# Reading the interface between a nanobody and a Sphingomonas DUF3175 protein

The target, a DUF3175 domain-containing protein from Sphingomonas: MAAAHKWSLDVTEHSDALDLEKDVFTRDDPRAIALSLKRSAEHSHRRKGTPFQSAMSMLTFYINRAGEDLPAKQKKVLEKAKEELRAAFGR

The starting nanobody: QVQLQESGGGLVQAGGSLRLSCAASGSISSFDAMGWYRQAPGKQRELVAVIVFGAIRYADSVKGRFTISRDNAKNTVYLQMDSLRPEDTAVYYCNAANYSDPGREYWGQGTQVTVSS

The predicted pose of the binder on its target:
Amino acid sequence: MAAAHKWSLDVTEHSDALDLEKDVFTRDDPRAIALSLKRSAEHSHRRKGTPFQSAMSMLTFYINRAGEDLPAKQKKVLEKAKEELRAAFGR
Amino acid sequence: QVQLQESGGGLVQAGGSLRLSCAASGSISSFDAMGWYRQAPGKQRELVAVIVFGAIRYADSVKGRFTISRDNAKNTVYLQMDSLRPEDTAVYYCNAANYSDPGREYWGQGTQVTVSS
């Protein structure tokens, strides 16, 4: 029971990627996706660059890496999430 | 400086199972995306399964039969392949990338999977 606390619990600490909420990229609502990414970006201790830059780069990277076989509806949701992310950050 | 080494391929009868492993070694301790692609003779390489920031995607042709998983501490990604079909015959390639350098992808040399009927 007590051996669970090794530094390995934060395996993503060597990447500056944000800690994302569960299932963020499969949600149906573009604004919900954007606000989730914004929360992750604003609470990150590992982020390089601005919160907006990190959130937008990770969303774009996901779309590009996972998007070839995404259902057309979800791809549209994720592309609209880019617009919602800009709005959430006042861009 | 980074090497991806696949293992677990081979010959299996239709309906059988295989488990592929891909271990990353070298100067990069973590990847934002790791996954599996495959290429059958005469066809283009296609996505099989990928984990991007912990989110999992499968090609439609393998959903319900294949399971991707990852051990971040070992920098290793796995592909459990169940209910294999002859059309799953291909060379399977491991792929990895980070969002901060998206133009730089890393590829393994591939492992052959052959499914006989």

The site centers on a target helix carrying Met58, Phe61, Tyr62 and Arg65, with Phe25 and several partly charged loops nearby. All three of the nanobody's binding loops, CDR1, CDR2 and CDR3, reach it. Every replacement is in the nanobody, and numbering is sequential along each chain rather than by an antibody scheme.

All structures and outcomes here are computed by a structure prediction model, not measured, and real binding may differ.

## 1. What happens with serine 29 to leucine and aspartate 32 to leucine?

This mutant is far less likely to bind than the starting design, by the model. In CDR1, Ser29 originally hydrogen-bonds to the target's His14, while Asp32 bonds to its Ser15 and rests against its Phe61. With the leucines, the nanobody cannot be placed reliably. Losing polar groups beside a polar surface may be the cause, though the two effects cannot be separated.

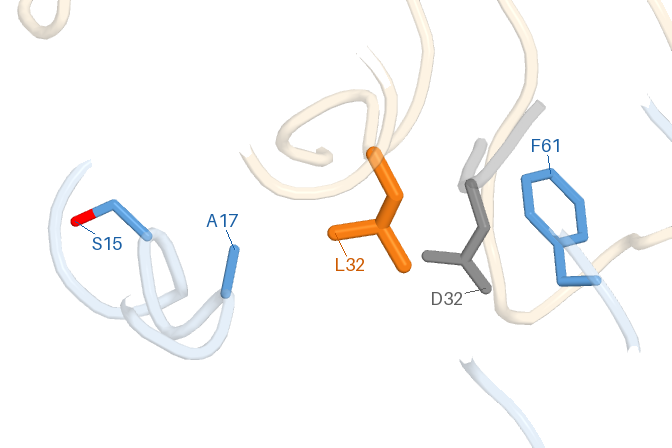
Aspartate 32 to leucine near the target's Ser15, Ala17 and Phe61, with the old side chain gray, the new one orange and target residues blue. Each close-up shows one of several predicted models, with close polar atoms joined by dashes; the text follows the consensus of the predictions, so the two can differ.

## 2. How does valine 52 to lysine fare?

The calculation strongly disfavors it. Val52, in CDR2, sits against the target's Phe61 and Tyr62, and the lysine mutant finds no dependable binding position. A compact, nonpolar side chain probably fits beside these rings better than a longer one, especially one carrying a charge.

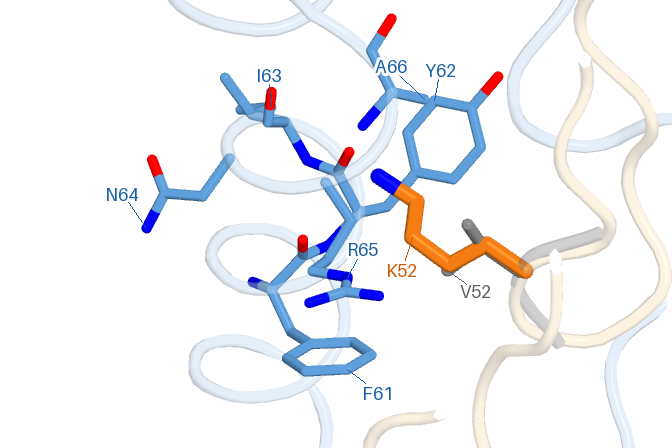
Valine 52 to lysine, laid onto the earlier pose, near the target's Phe61, Tyr62 and Arg65.

## 3. What comes of alanine 33 to serine with alanine 55 to isoleucine?

The pair is computed to be favorable and becomes the running best. In CDR1, Ser33 keeps alanine's contacts with the target's Phe61 and Arg65 and adds a hydrogen bond to that arginine. In CDR2, Ala55 only grazes the target's Tyr62, whereas Ile55 lies against both Tyr62 and Phe25, plausibly covering more nonpolar surface.

The nanobody resettles, giving up hydrogen bonds to the target's His14 and Asp16 backbone and a contact with its Ala17. Either replacement, or both, could supply the gain.

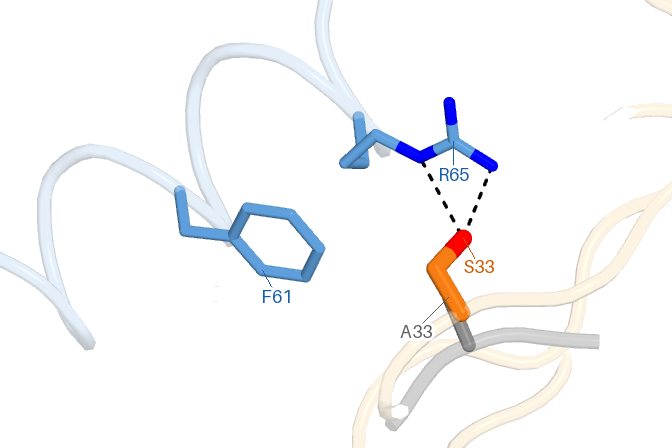
Alanine 33 to serine beside the target's Phe61 and Arg65.

## 4. What does alanine 96 to tyrosine do?

It is computed to be highly unfavorable. Ala96, in CDR3, only brushes the target's Arg65. Tyrosine makes no lasting contact with the target, and the nanobody moves. The contacts leave the size of the setback unexplained, although a bulky, rigid ring might disturb the base of the loop.

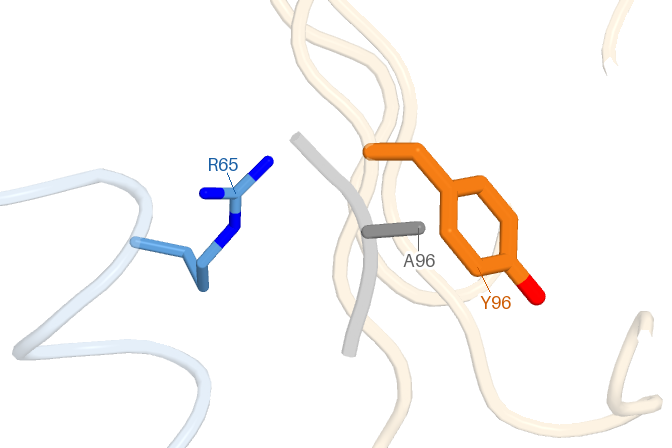
Alanine 96 to tyrosine near the target's Arg65.

## 5. How do arginine 57 to tyrosine and tyrosine 58 to glutamine work out?

By the model, this CDR2 mutant is much less likely to bind. Arg57 hydrogen-bonds to the backbone of the target's Asp69 and leans on its Leu70, while the nanobody's Tyr58 hardly meets Asp69. The mutant has no trustworthy placement. Losing arginine's long, flexible hydrogen-bond donor is the likelier cause, but it is not tested alone.

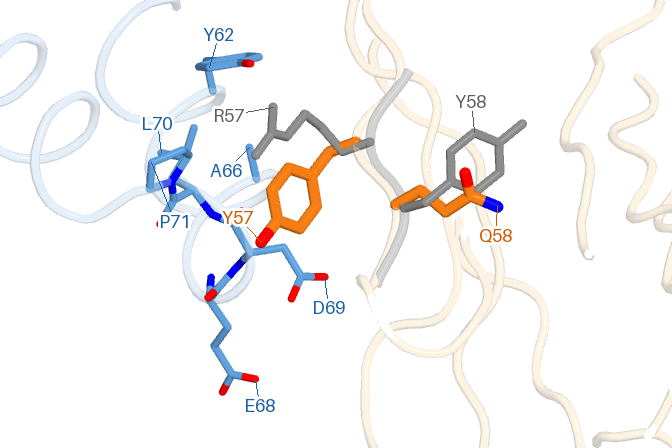
Arginine 57 to tyrosine and tyrosine 58 to glutamine, laid onto the earlier pose, near the target's Ala66, Asp69 and Leu70.

## 6. What follows from alanine 97 to valine and tyrosine 99 to leucine?

Together they are heavily disfavored by the calculation. In CDR3, Val97 meets the target's Phe61 as alanine does. Tyr99 spans the target's Ser57, Met58 and Phe61 and hydrogen-bonds to its Ser54, but leucine loses both Met58 and the bond. As the nanobody shifts, its Asp32 leaves Phe61 and its Ser33 leaves Arg65. Tyrosine's reach and hydroxyl may be missed, though valine could also contribute.

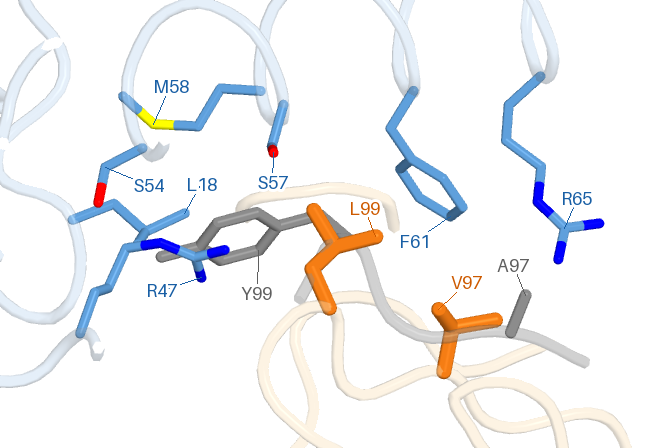
Tyrosine 99 to leucine and alanine 97 to valine near the target's Ser54, Ser57, Met58 and Phe61.

## 7. What about serine 33 to glutamate with valine 52 to leucine?

Binding becomes far less likely, by the model. In the running best, Ser33 and Val52 both touch the target's Phe61 and Arg65, with serine bonding to the arginine and valine also reaching Tyr62. No convincing complex emerges for the mutant. A charge beside Phe61, a longer side chain at 52, or both may spoil the fit.

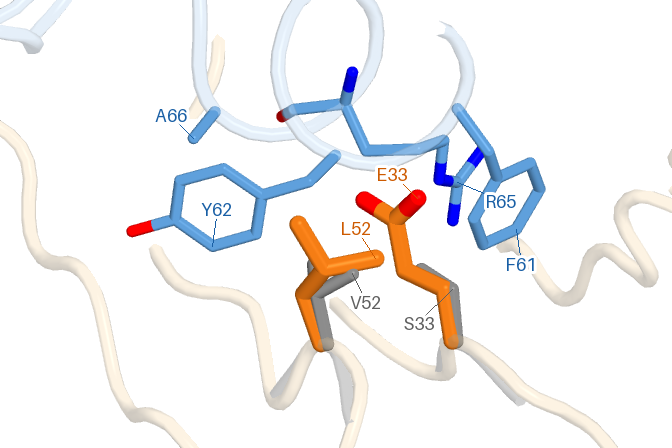
Valine 52 to leucine and serine 33 to glutamate, laid onto the earlier pose, near the target's Phe61, Tyr62 and Arg65.

## 8. Where do alanine 97 to histidine and tyrosine 99 to arginine lead?

The result is computed to be very unfavorable. His97 keeps the target's Phe61 and adds a hydrogen bond to its Arg65. Arg99 forms a salt bridge with the target's Asp16 and bonds to its Ser57, but drops tyrosine's contacts with Met58 and Ser54, and the nanobody changes position. The new polar links apparently cannot offset a poorer fit at one or both positions.

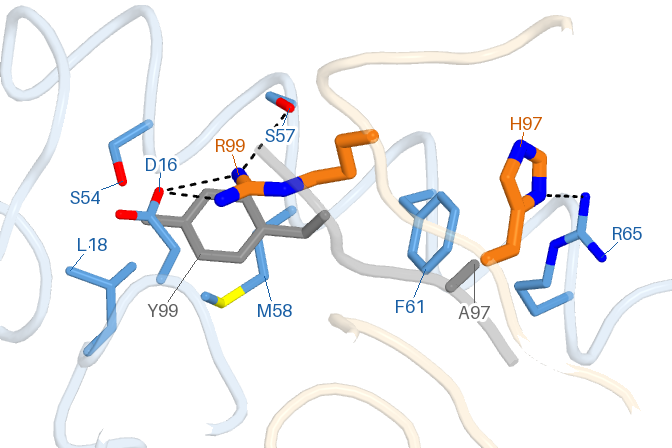
Tyrosine 99 to arginine and alanine 97 to histidine near the target's Asp16, Ser57, Phe61 and Arg65.

## 9. What is the effect of asparagine 98 to leucine?

The calculation is about neutral, so the running best stays. Asn98, in CDR3, skims the target's Phe61, whereas leucine rests on its Ser15. The nanobody repositions, and its Ser27 and Ser29 hydrogen-bond to the backbone of the target's Glu13. These peripheral contacts seem to bring no net benefit.

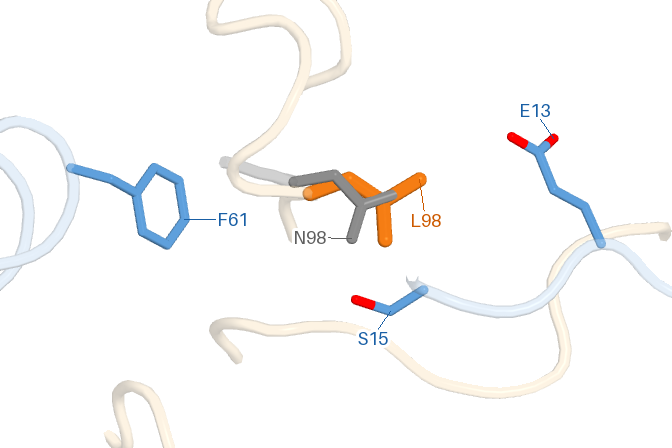
Asparagine 98 to leucine near the target's Glu13, Ser15 and Phe61.

## 10. How does phenylalanine 53 to leucine turn out?

The calculation disfavors it by a wide margin. Phe53, in CDR2, nestles among the target's Leu20, Phe25, Met58 and Phe61. Leucine trades Leu20 for Tyr62 as the nanobody shifts, and the nanobody's Ser33 loses its packing against the target's Arg65. Both side chains are hydrophobic, so the ring's size and flat shape probably matter.

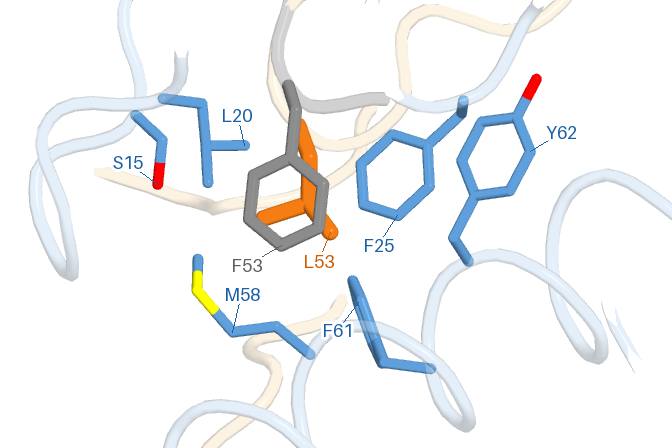
Phenylalanine 53 to leucine among the target's Leu20, Phe25, Met58, Phe61 and Tyr62.

## 11. What does alanine 59 to arginine bring?

By the model, binding is about as likely as before, and arginine is not kept. Both residues sit at the end of CDR2, at the fringe of the target's Asp69, and the opposite charges form no salt bridge. Elsewhere, the nanobody's Ser30 bonds to the target's Asp16 and its Ser100 meets Lys48, but its Asp32 comes near that same negative Asp16.

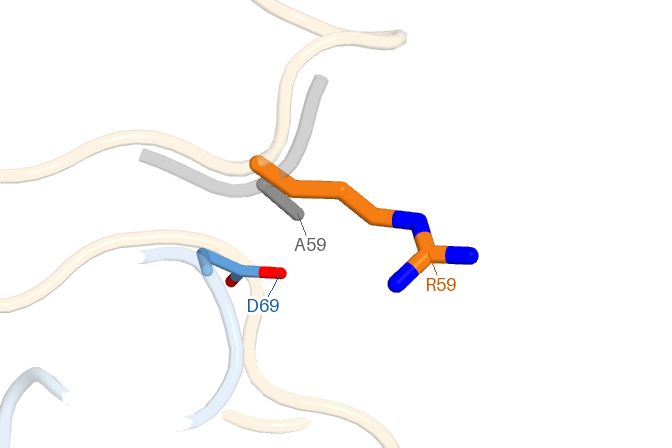
Alanine 59 to arginine near the target's Asp69.

## 12. What results from serine 33 to tryptophan and tyrosine 58 to histidine?

The pair is computed to be roughly neutral and is not carried forward. Trp33 lacks serine's hydrogen bond but covers the target's Phe61, Arg65 and Ala66. His58 loses tyrosine's faint contact with the target's Asp69. In the altered placement, CDR1 bonds to the target's Glu13 backbone, while the nanobody's Asp32 and Val52 leave Phe61 and Val52 also leaves Arg65. Gains and losses may cancel.

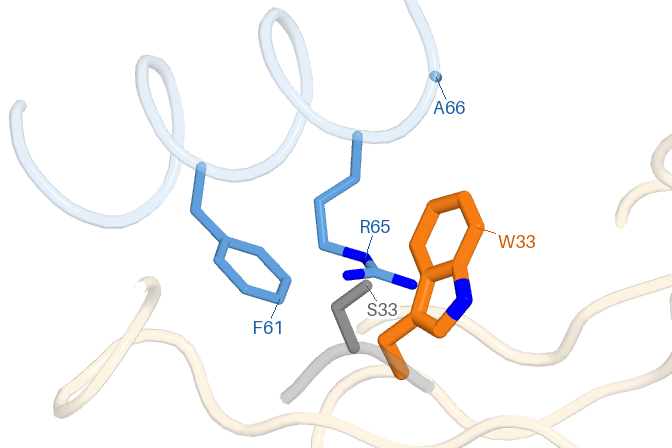
Serine 33 to tryptophan beside the target's Phe61, Arg65 and Ala66.

## 13. How does phenylalanine 53 to leucine behave alongside tyrosine 99 to isoleucine?

This mutant is disfavored, though less severely than Leu53 alone. Here leucine keeps all of phenylalanine's partners. Ile99 retains the target's Ser57, Met58 and Phe61 but cannot bond to its Ser54, and the nanobody's Ala97 gains the target's Arg65. Smaller side chains may reach the same neighbors while filling the space less well. The contacts do not clearly explain the milder setback.

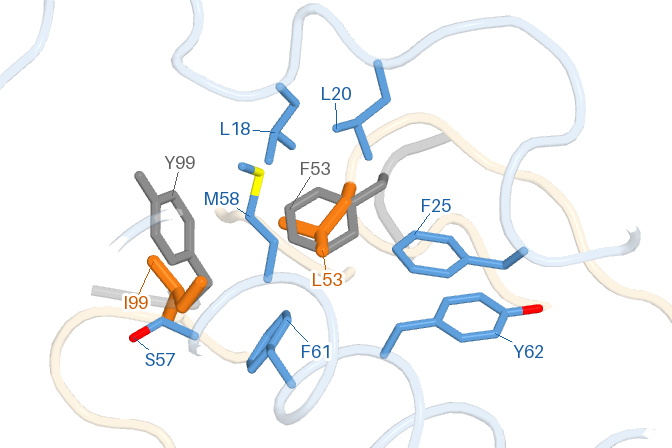
Phenylalanine 53 to leucine and tyrosine 99 to isoleucine near the target's Leu20, Phe25, Ser57, Met58 and Phe61.

## 14. What happens with tyrosine 58 to leucine and asparagine 98 to glycine?

The calculation shows no real preference, and the running best stands. Before and after, position 58 scarcely reaches the target's Asp69 and position 98 scarcely reaches its Phe61, which probably explains the tolerance. The nanobody's Asp32 gains a salt bridge with the target's Arg46, without an overall advantage.

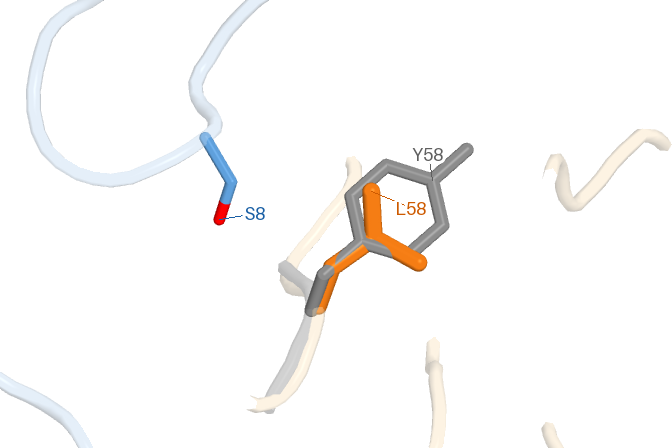
Tyrosine 58 to leucine, with the old binder laid onto the new pose and the target's Ser8 shown.

## 15. How does alanine 96 to glutamate fare?

The modelled likelihood of binding is essentially unchanged, so alanine stays. Glutamate loses alanine's slight contact with the target's Arg65 and finds no stable partner, while the nanobody's Phe53 picks up the target's Leu18. Perhaps this flexible side chain is easier to accommodate than tyrosine's ring.

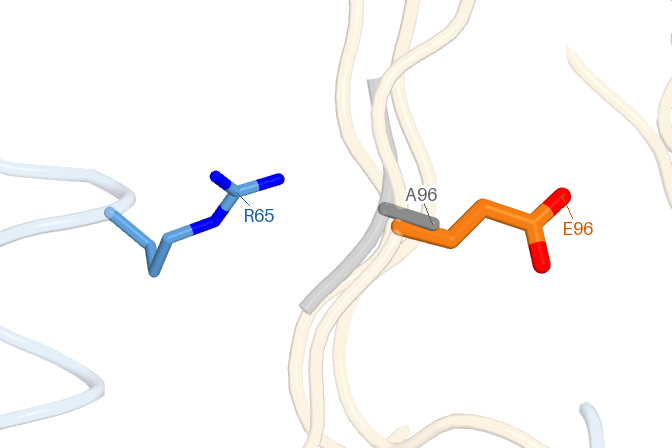
Alanine 96 to glutamate near the target's Arg65.

## 16. What comes of serine 100 to glutamate?

It is favored by the calculation and joins the running best. Ser100, in CDR3, only grazes the target's Lys48. Glutamate lies along that lysine and forms a salt bridge with the target's Arg46, so its length and negative charge appear to suit this basic loop.

As the nanobody adjusts, its Asp32 also pairs with Arg46 and its Phe53 reaches the target's Leu18. Against that, its Ser33 loses packing with the target's Arg65, and its Asp60 approaches the like-charged Asp69.

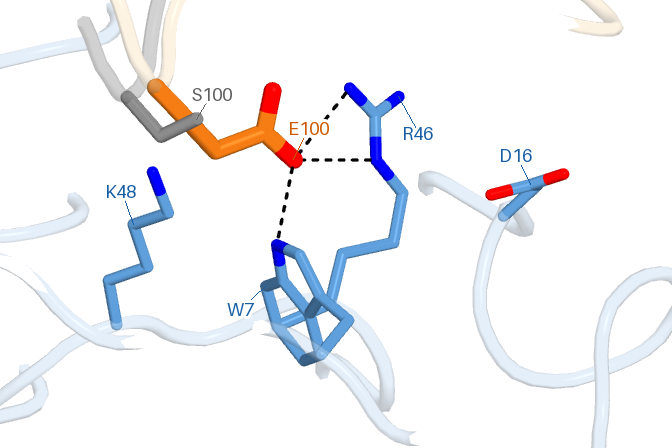
Serine 100 to glutamate near the target's Trp7, Asp16, Arg46 and Lys48.

## Which design comes out best, and what does this target want?

The best design combines alanine 33 to serine, alanine 55 to isoleucine and serine 100 to glutamate. By the model it is far more likely to bind than the start, although its predicted interface is only moderately confident.

Its sequence: QVQLQESGGGLVQAGGSLRLSCAASGSISSFDSMGWYRQAPGKQRELVAVIVFGIIRYADSVKGRFTISRDNAKNTVYLQMDSLRPEDTAVYYCNAANYEDPGREYWGQGTQVTVSS

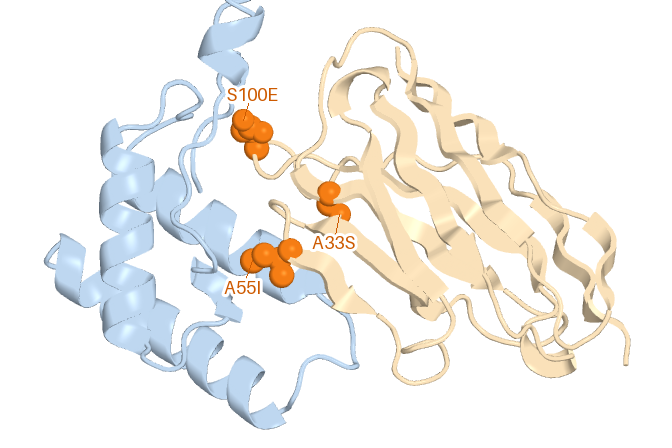
The final complex, with the target pale blue, the nanobody pale orange and side chains that differ from the start as orange spheres.

The predictions favor a well-fitted hydrophobic center around the target's Phe25, Met58, Phe61 and Tyr62. The nanobody supplies it with compact Val52, aromatic Phe53 and branched Ile55, the last introduced together with Ser33. Small Ala97 and aromatic Tyr99, which also bonds to the target's Ser54, complete it, though neither is tested alone.

Around that center, the predictions favor matched polar partners. The nanobody's Glu100 and Asp32 meet the target's Arg46, its Asn95 and Glu105 hold the target's Arg65, and its Arg57 bonds to the target's Asp69 backbone. Nanobody positions 58, 59 and 98 appear more forgiving.

The calculation advises against lysine at 52, leucine at 53 and tyrosine at 96. Paired replacements also suggest caution about losing CDR1's polar side chains, Arg57 or Tyr99. Extra hydrogen bonds and salt bridges do not by themselves improve predicted binding, and seem most useful when the central packing survives.